User: The target is an Asp23/Gls24 family envelope stress response protein from Actinomycetes, possibly one domain of it: MSSDEAPDQAEAVATAVLAVPGVHSLHAGLLGEAATYLPGRRVNGVRLGADDCEVHVVLAWDVPVLETADRVRVAVEPLVAGPVHVTVEDLAPQADQP

The starting nanobody is: EVQLVESGGGLVQPGGSLRLSCAASGFTISSYIMAWFRQAPGKEREGVSGIRVSSGRTYYADSVKGRFTISSDNAKNTVYLQMNSLRPEDTAVYYCARFYSRRYTPGSTDDGFYWGKGTLVTVSS

Backbone model:
Amino acid sequence: MSSDEAPDQAEAVATAVLAVPGVHSLHAGLLGEAATYLPGRRVNGVRLGADDCEVHVVLAWDVPVLETADRVRVAVEPLVAGPVHVTVEDLAPQADQP
Amino acid sequence: EVQLVESGGGLVQPGGSLRLSCAASGFTISSYIMAWFRQAPGKEREGVSGIRVSSGRTYYADSVKGRFTISSDNAKNTVYLQMNSLRPEDTAVYYCARFYSRRYTPGSTDDGFYWGKGTLVTVSS
Repeated sequence: MSSDEAPDQAEAVATAVLAVPGVHSLHAGLLGEAATYLPGRRVNGVRLGADDCEVHVVLAWDVPVLETADRVRVAVEPLVAGPVHVTVEDLAPQADQP
Repeated sequence: EVQLVESGGGLVQPGGSLRLSCAASGFTISSYIMAWFRQAPGKEREGVSGIRVSSGRTYYADSVKGRFTISSDNAKNTVYLQMNSLRPEDTAVYYCARFYSRRYTPGSTDDGFYWGKGTLVTVSS
């Protein structure tokens, strides 16, 4: 898979992460360091490295954190080459709020 | 070293009130999300309420909204849970917890919380 597919891959990862029950949002990090930067936009919480993928999430405050993080990893694995690293950055009120 | 010490639990009649305290040491609560969880016998631990201390933003389980109020006192480094209109189903061990950001490692038992020891609340006639 060539690097020319990175914009579609980052968006596919973000979509898969947000579909996992208990994920509130993606988190770009304090300085925006945990994001994929594209022309005119960015994909928060997804960093595609040369041989790994980082996802950074905000979870609903009341979900099982370990199980939810593992479901995120599993959901992303088929979309990328190499290991998927999940960081739970923060918690949010109620899963239905932005 | 980080410590969370809960107090204020006890036996109370249905409709009564209790105030739980979580005294923190080894860190300053102002930078953290602090939360209350509870575990009834034979049940899984569930979230009750949380607070992002820096902003005052609060979180409540639907089952306790309108009855419980979480608050903090930064000068005392303490989080409180005011529990009103108590019901028998509120009977549980209540745990104070501090959230921290972490990288998930498959197979880890580290769930991203530092847990207190718990305080028992019994609601019974």

Where does it sit?

Expert: Its CDR3 loop pairs backbone to backbone with the target's strand at Val86 and Val88, and reaches a helix carrying Leu66, Ala69 and Arg73. CDR1 and CDR2 meet the target from Asp90 to Pro93 and at Trp61. Numbering is sequential along each chain, not an antibody scheme. All structures and binding effects here are computed, not measured.

User: Is binding preserved when the nanobody's CDR3 changes from threonine 105 to serine?

Expert: Preserved and improved, the prediction says. Thr105 makes no steady contact, while Ser105 just grazes the target's His85. Shedding a methyl group may give the hydroxyl more freedom, though so faint a contact explains little. This mutant becomes the best design so far.

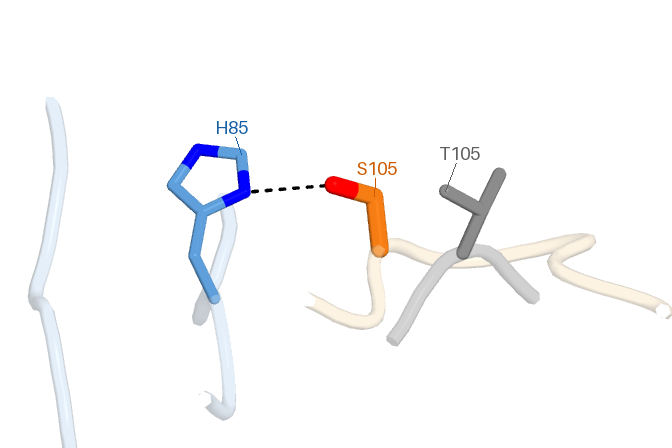
Threonine 105 to serine beside the target's His85, with the old side chain gray, the new one orange and target residues blue. Only one of the repeated predictions is pictured each time, with dashes for its possible hydrogen bonds; the description keeps to bonds found in a majority of the models.

User: Does proline 106 to alanine, next along the loop, retain, exceed or fall short of that binding?

Expert: It is predicted to exceed it. Both residues rest against the target's Arg73. Elsewhere, the binder's Arg52 loses a backbone hydrogen bond to target Leu91, and its Phe113 leaves target Val65, so contacts don't explain the gain. Removing proline's ring may let the loop relax. Ala106 is carried forward with Ser105.

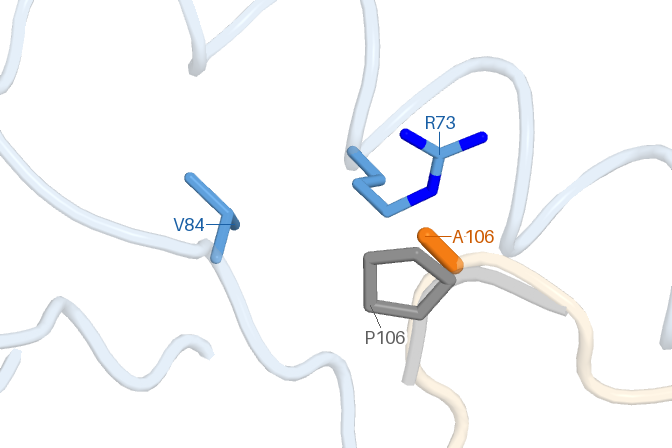
Proline 106 to alanine, with the target's Arg73 and Val84.

User: Is aspartate 110 to lysine, also in CDR3, harmful or helpful?

Expert: Very harmful in this prediction. Asp110 only brushes the target's Leu66, and the mutant has no reliable placement on the target. The charge reversal might unsettle the loop, but the contacts offer no clear cause. Asp110 stays.

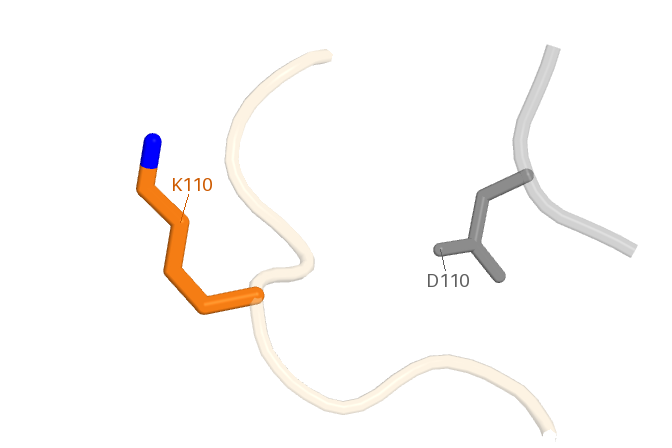
Aspartate 110 to lysine, overlaid on the earlier design's pose, with no target residue near enough to draw.

User: What is the expected outcome of phenylalanine 99 to leucine?

Expert: Likely much impaired relative to the best design so far. Phe99, early in CDR3, lies across the target's Val88, Glu89, Asp90 and Leu91. With leucine, no convincing complex emerges. It is hydrophobic too, but probably cannot cover that stretch as a flat ring does.

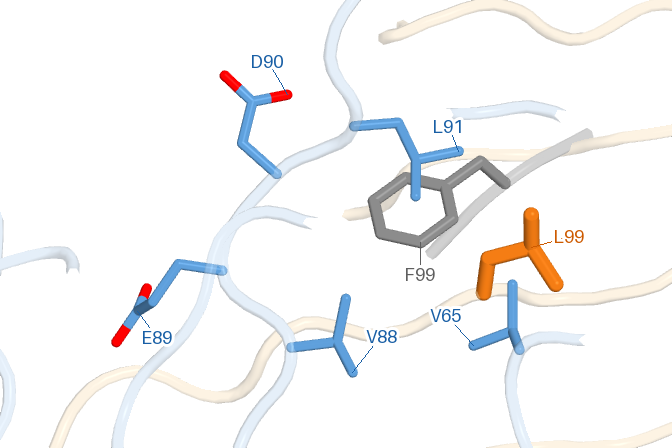
Phenylalanine 99 to leucine, with the target's Val65 and Val88 through Leu91.

User: Does binding survive phenylalanine 99 to tyrosine?

Expert: It is predicted to be reduced. Tyr99 still touches the target's Val88 and Leu91, adding Val65 and a hydrogen bond to Val88's backbone, but it gives up Glu89 and Asp90. The binder's Phe113 regains target Val65, while its Arg103 loses a salt bridge to target Glu54. Accommodating the hydroxyl seems to shift the fit unfavorably.

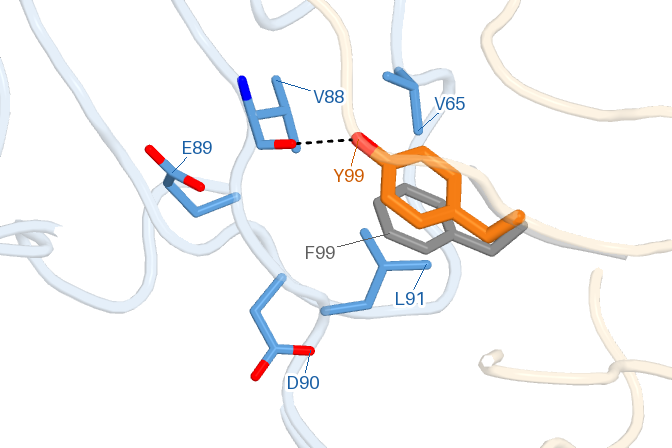
Phenylalanine 99 to tyrosine, with the target's Val65 and Val88 through Leu91.

User: How does phenylalanine 99 to serine compare with the best design so far?

Expert: Its predicted binding falls far short. The ring's packing along the target's strand gives way to an uncertain pose. A small polar side chain presumably leaves target Val88 and Leu91 poorly covered. Phe99 stays.

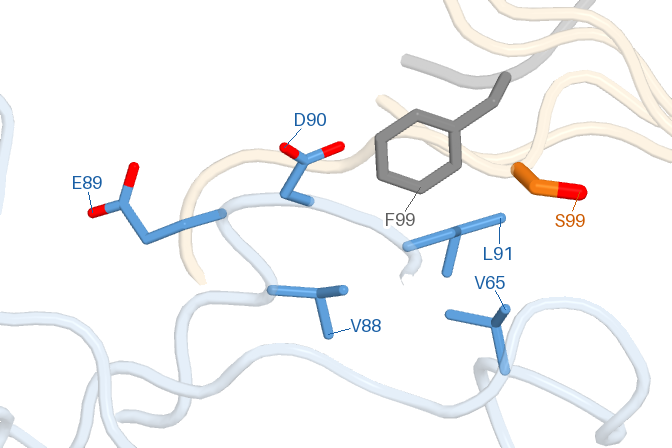
Phenylalanine 99 to serine, with the target's Val65 and Val88 through Leu91.

User: Does arginine 103 to isoleucine help or harm the complex?

Expert: It harms the modelled complex badly. In the best design so far, this CDR3 arginine lies against the target's His85 and forms a salt bridge with Glu54. The mutant cannot be placed with confidence. A branched, nonpolar side chain may suit this polar patch poorly, so charge need not be the cause.

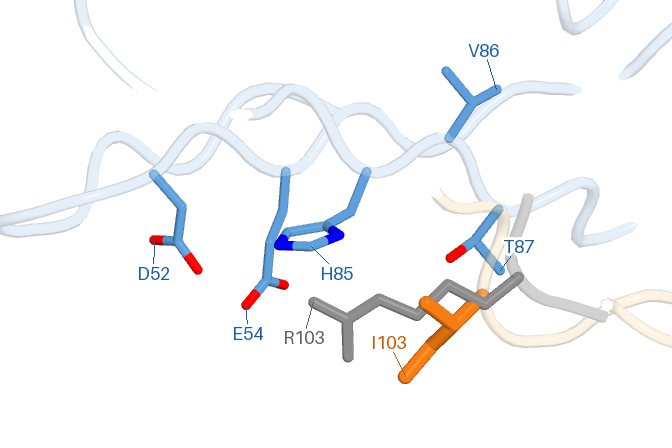
Arginine 103 to isoleucine, near the target's Glu54, His85 and Thr87.

User: What should I expect from tyrosine 104 to methionine?

Expert: Likely a large loss of binding. Tyr104 bridges the target's helix and strand, contacting Val65, Leu66, Ala69 and Val88 while its backbone pairs with Val86. Methionine yields no dependable pose, perhaps because a flexible chain fills this hydrophobic groove less well than a broad ring.

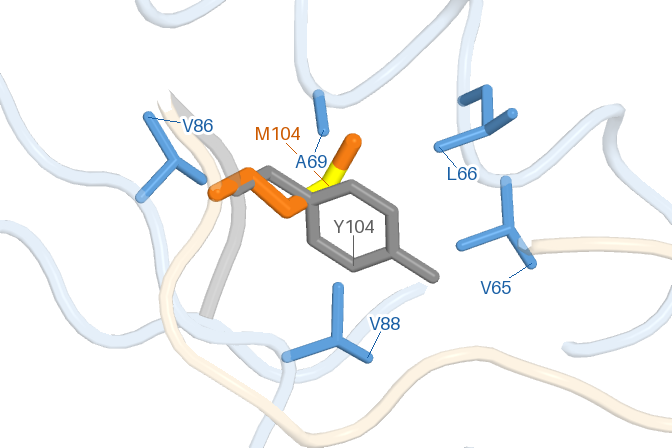
Tyrosine 104 to methionine, among the target's Val65, Leu66, Ala69, Val86 and Val88.

User: Is binding maintained with phenylalanine 99 to methionine?

Expert: No, predicted binding is greatly reduced. Where phenylalanine spans the target's Val88 through Leu91, methionine leaves the docking unresolved. Together with leucine, this suggests that the position needs aromatic shape as well as hydrophobicity.

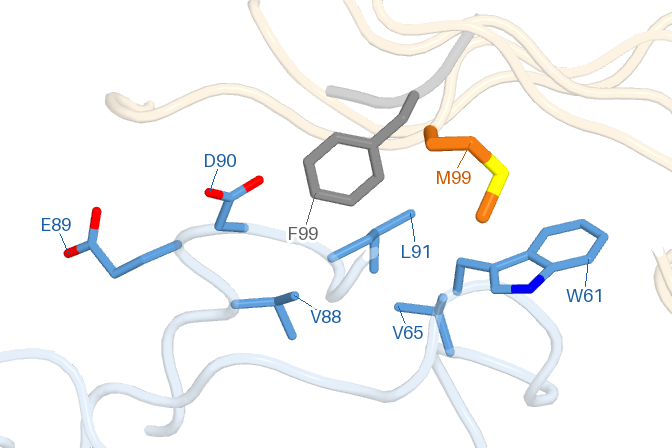
Phenylalanine 99 to methionine, with the target's Trp61, Val65 and Val88 through Leu91.

User: Does serine 101 to tyrosine match, beat or trail the best design so far?

Expert: It trails far behind in predicted binding. Ser101, in CDR3, hydrogen-bonds to the backbone of the target's Val88 and touches Glu89. Tyrosine lies against target Thr87 and Glu89 but loses that bond, and the binder's Phe113 picks up target Val65. A short hydroxyl side chain apparently matters more here than added bulk.

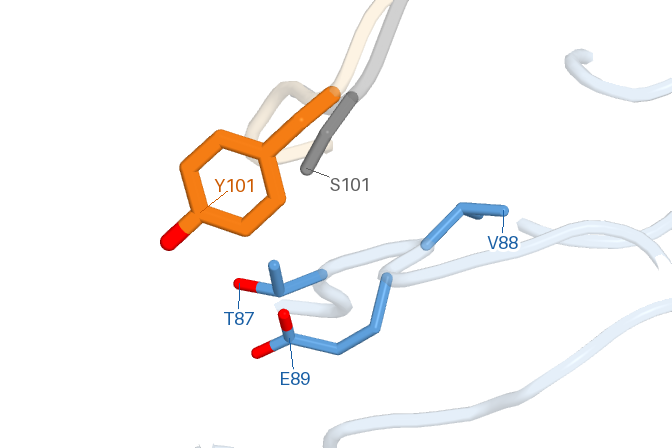
Serine 101 to tyrosine, beside the target's Thr87, Val88 and Glu89.

User: Is tyrosine 104 to asparagine helpful or harmful?

Expert: Severely harmful, as modelled. Tyrosine's contacts with the target's helix and strand are replaced by no credible arrangement. A short polar amide is probably a poor partner for a groove of valine, leucine and alanine. Tyr104 stays.

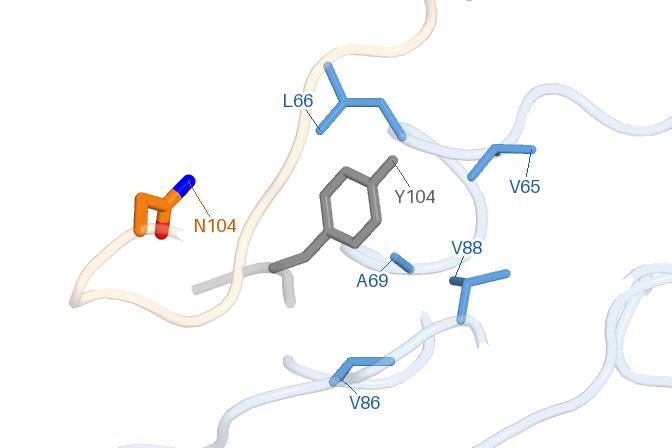
Tyrosine 104 to asparagine, overlaid on the earlier design's pose, with the target's Val65, Leu66, Ala69, Val86 and Val88.

User: What is the outlook for phenylalanine 113 to tyrosine, late in CDR3?

Expert: Binding is likely improved. Phe113 leans on the target's Leu91, whereas Tyr113 settles against Val65 and hydrogen-bonds to the backbone of Trp61. The hydroxyl plausibly anchors the ring while it keeps a hydrophobic partner. The best design so far now carries Ser105, Ala106 and Tyr113.

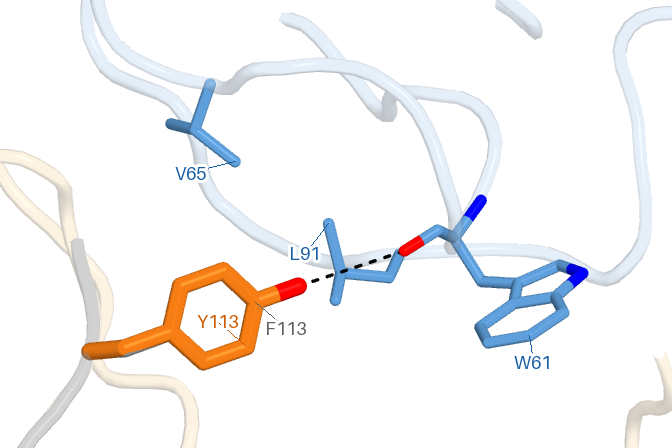
Phenylalanine 113 to tyrosine, with the target's Trp61, Val65 and Leu91.

User: Is that binding preserved after aspartate 111 to alanine?

Expert: No, it is predicted to drop sharply. Both side chains only skim the target's Val65 and Leu66, so the interface contacts don't account for it. Asp111 might help hold CDR3 in shape, and it is kept.

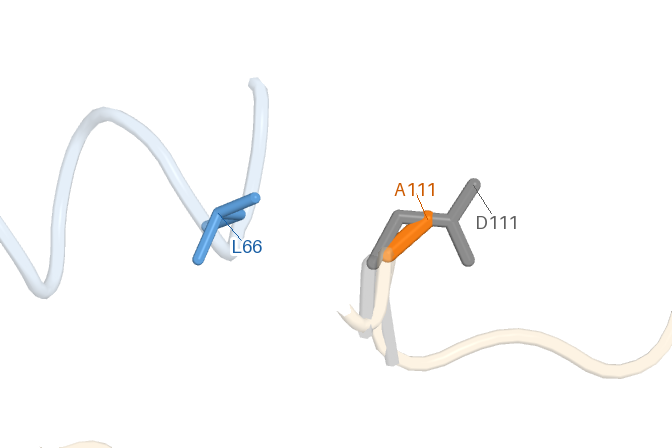
Aspartate 111 to alanine, near the target's Leu66.

User: Where does tyrosine 113 to tryptophan stand against the best design so far?

Expert: It falls short in the prediction. Trp113 moves onto the target's Leu91, abandoning Val65 and the hydrogen bond to Trp61. The binder's Tyr59 gains a bond to target Leu91's backbone, evidently without compensating. Like phenylalanine, tryptophan lacks the hydroxyl that seems to secure this position. Tyr113 stays.

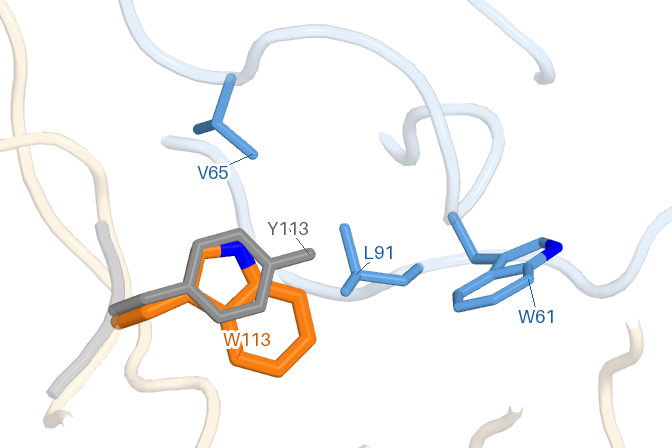
Tyrosine 113 to tryptophan, with the target's Trp61, Val65 and Leu91.

User: With Tyr113 present, is aspartate 110 to lysine harmful or helpful?

Expert: Neither; it is predicted to be roughly neutral. Either residue makes only glancing contact with the target's Leu66. The same mutation fares far worse alongside Phe113, so Tyr113 may steady the complex enough to tolerate it, though that is an inference. Asp110 is retained.

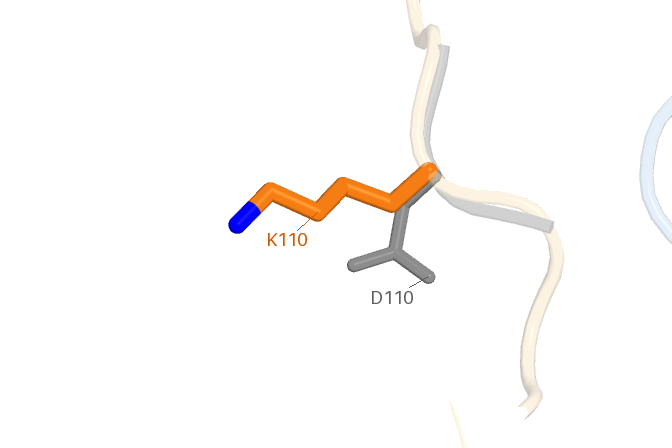
Aspartate 110 to lysine, with no target residue within drawing range.

User: What outcome is expected for arginine 103 to glutamine?

Expert: Likely comparable to the best design so far. Here Arg103 already lacks its salt bridge to the target's Glu54, and glutamine keeps the contact with His85. A long polar side chain seems sufficient, although isoleucine's poor result comes from a design without Tyr113, which clouds the comparison. Arg103 stays.

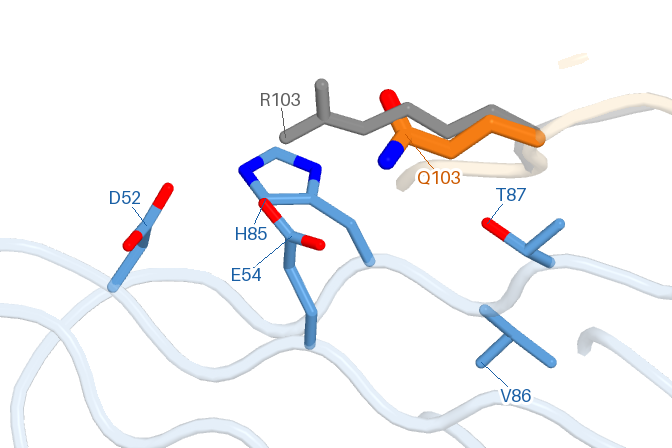
Arginine 103 to glutamine, near the target's Glu54, His85 and Thr87.

User: Does binding hold up with tyrosine 104 to valine?

Expert: No, it is greatly reduced in the prediction. Val104 keeps the target's Ala69 and the backbone pairing with Val86, and its backbone bonds to Arg73, but it loses Val65, Leu66 and Val88. The binder's Ser105 also loses a hydrogen bond to target His85. New contacts from the binder's Ser101, Asp111 and Tyr113, to target Glu89, Leu66 and Leu91 respectively, don't rescue it. Valine is probably too small for the groove.

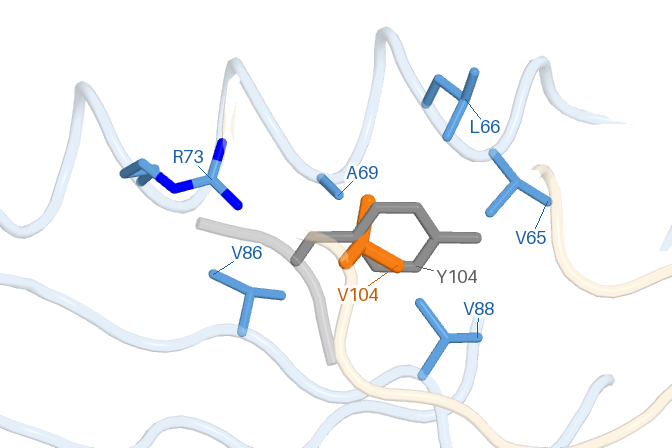
Tyrosine 104 to valine, with the target's Val65, Leu66, Ala69, Arg73, Val86 and Val88.

User: Which design comes out best overall?

Expert: The one combining threonine 105 to serine, proline 106 to alanine and phenylalanine 113 to tyrosine. Its predicted binding is far better than the starting nanobody's, with moderate confidence in the modelled interface.

Its sequence is: EVQLVESGGGLVQPGGSLRLSCAASGFTISSYIMAWFRQAPGKEREGVSGIRVSSGRTYYADSVKGRFTISSDNAKNTVYLQMNSLRPEDTAVYYCARFYSRRYSAGSTDDGYYWGKGTLVTVSS

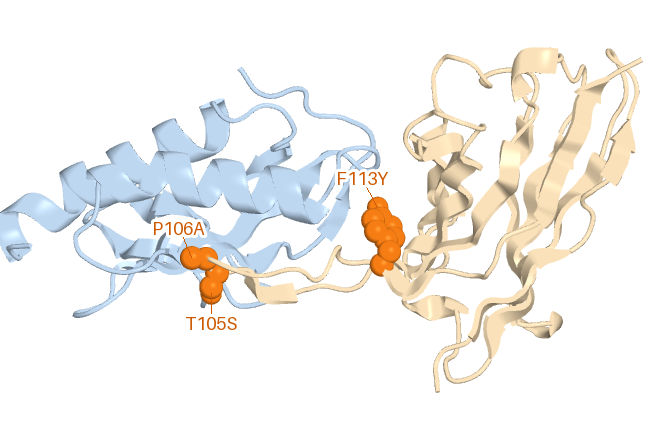
The whole final complex, with the target pale blue, the binder pale orange and the side chains that differ from the start as orange spheres.

User: What does this target want from a binder?

Expert: The predictions favor a CDR3 that pairs with the target's strand through the backbones of binder residues 102 and 104, supported by aromatic rings. Phe99 covers target Val88 through Leu91, Tyr104 fills the groove between helix and strand, and Tyr113 meets target Val65 while bonding to Trp61's backbone.

They also favor small residues nearby: Ser101 bonding to target Val88's backbone, Ser105 bonding to target His85, and Ala106 against target Arg73. Binder position 103 accepts arginine or glutamine, and Asp111 is worth keeping despite its faint contacts. The binder's Ile33, Arg52, Arg57 and Tyr59 complete the interface, including a salt bridge from Arg52 to target Asp90, but no mutant tests them.

The predictions argue against nonaromatic residues at binder positions 99 and 104, tyrosine at 99 or 101, isoleucine at 103, alanine at 111 and tryptophan at 113. Lysine at 110 brings no predicted gain and is tolerated only in the design with Tyr113.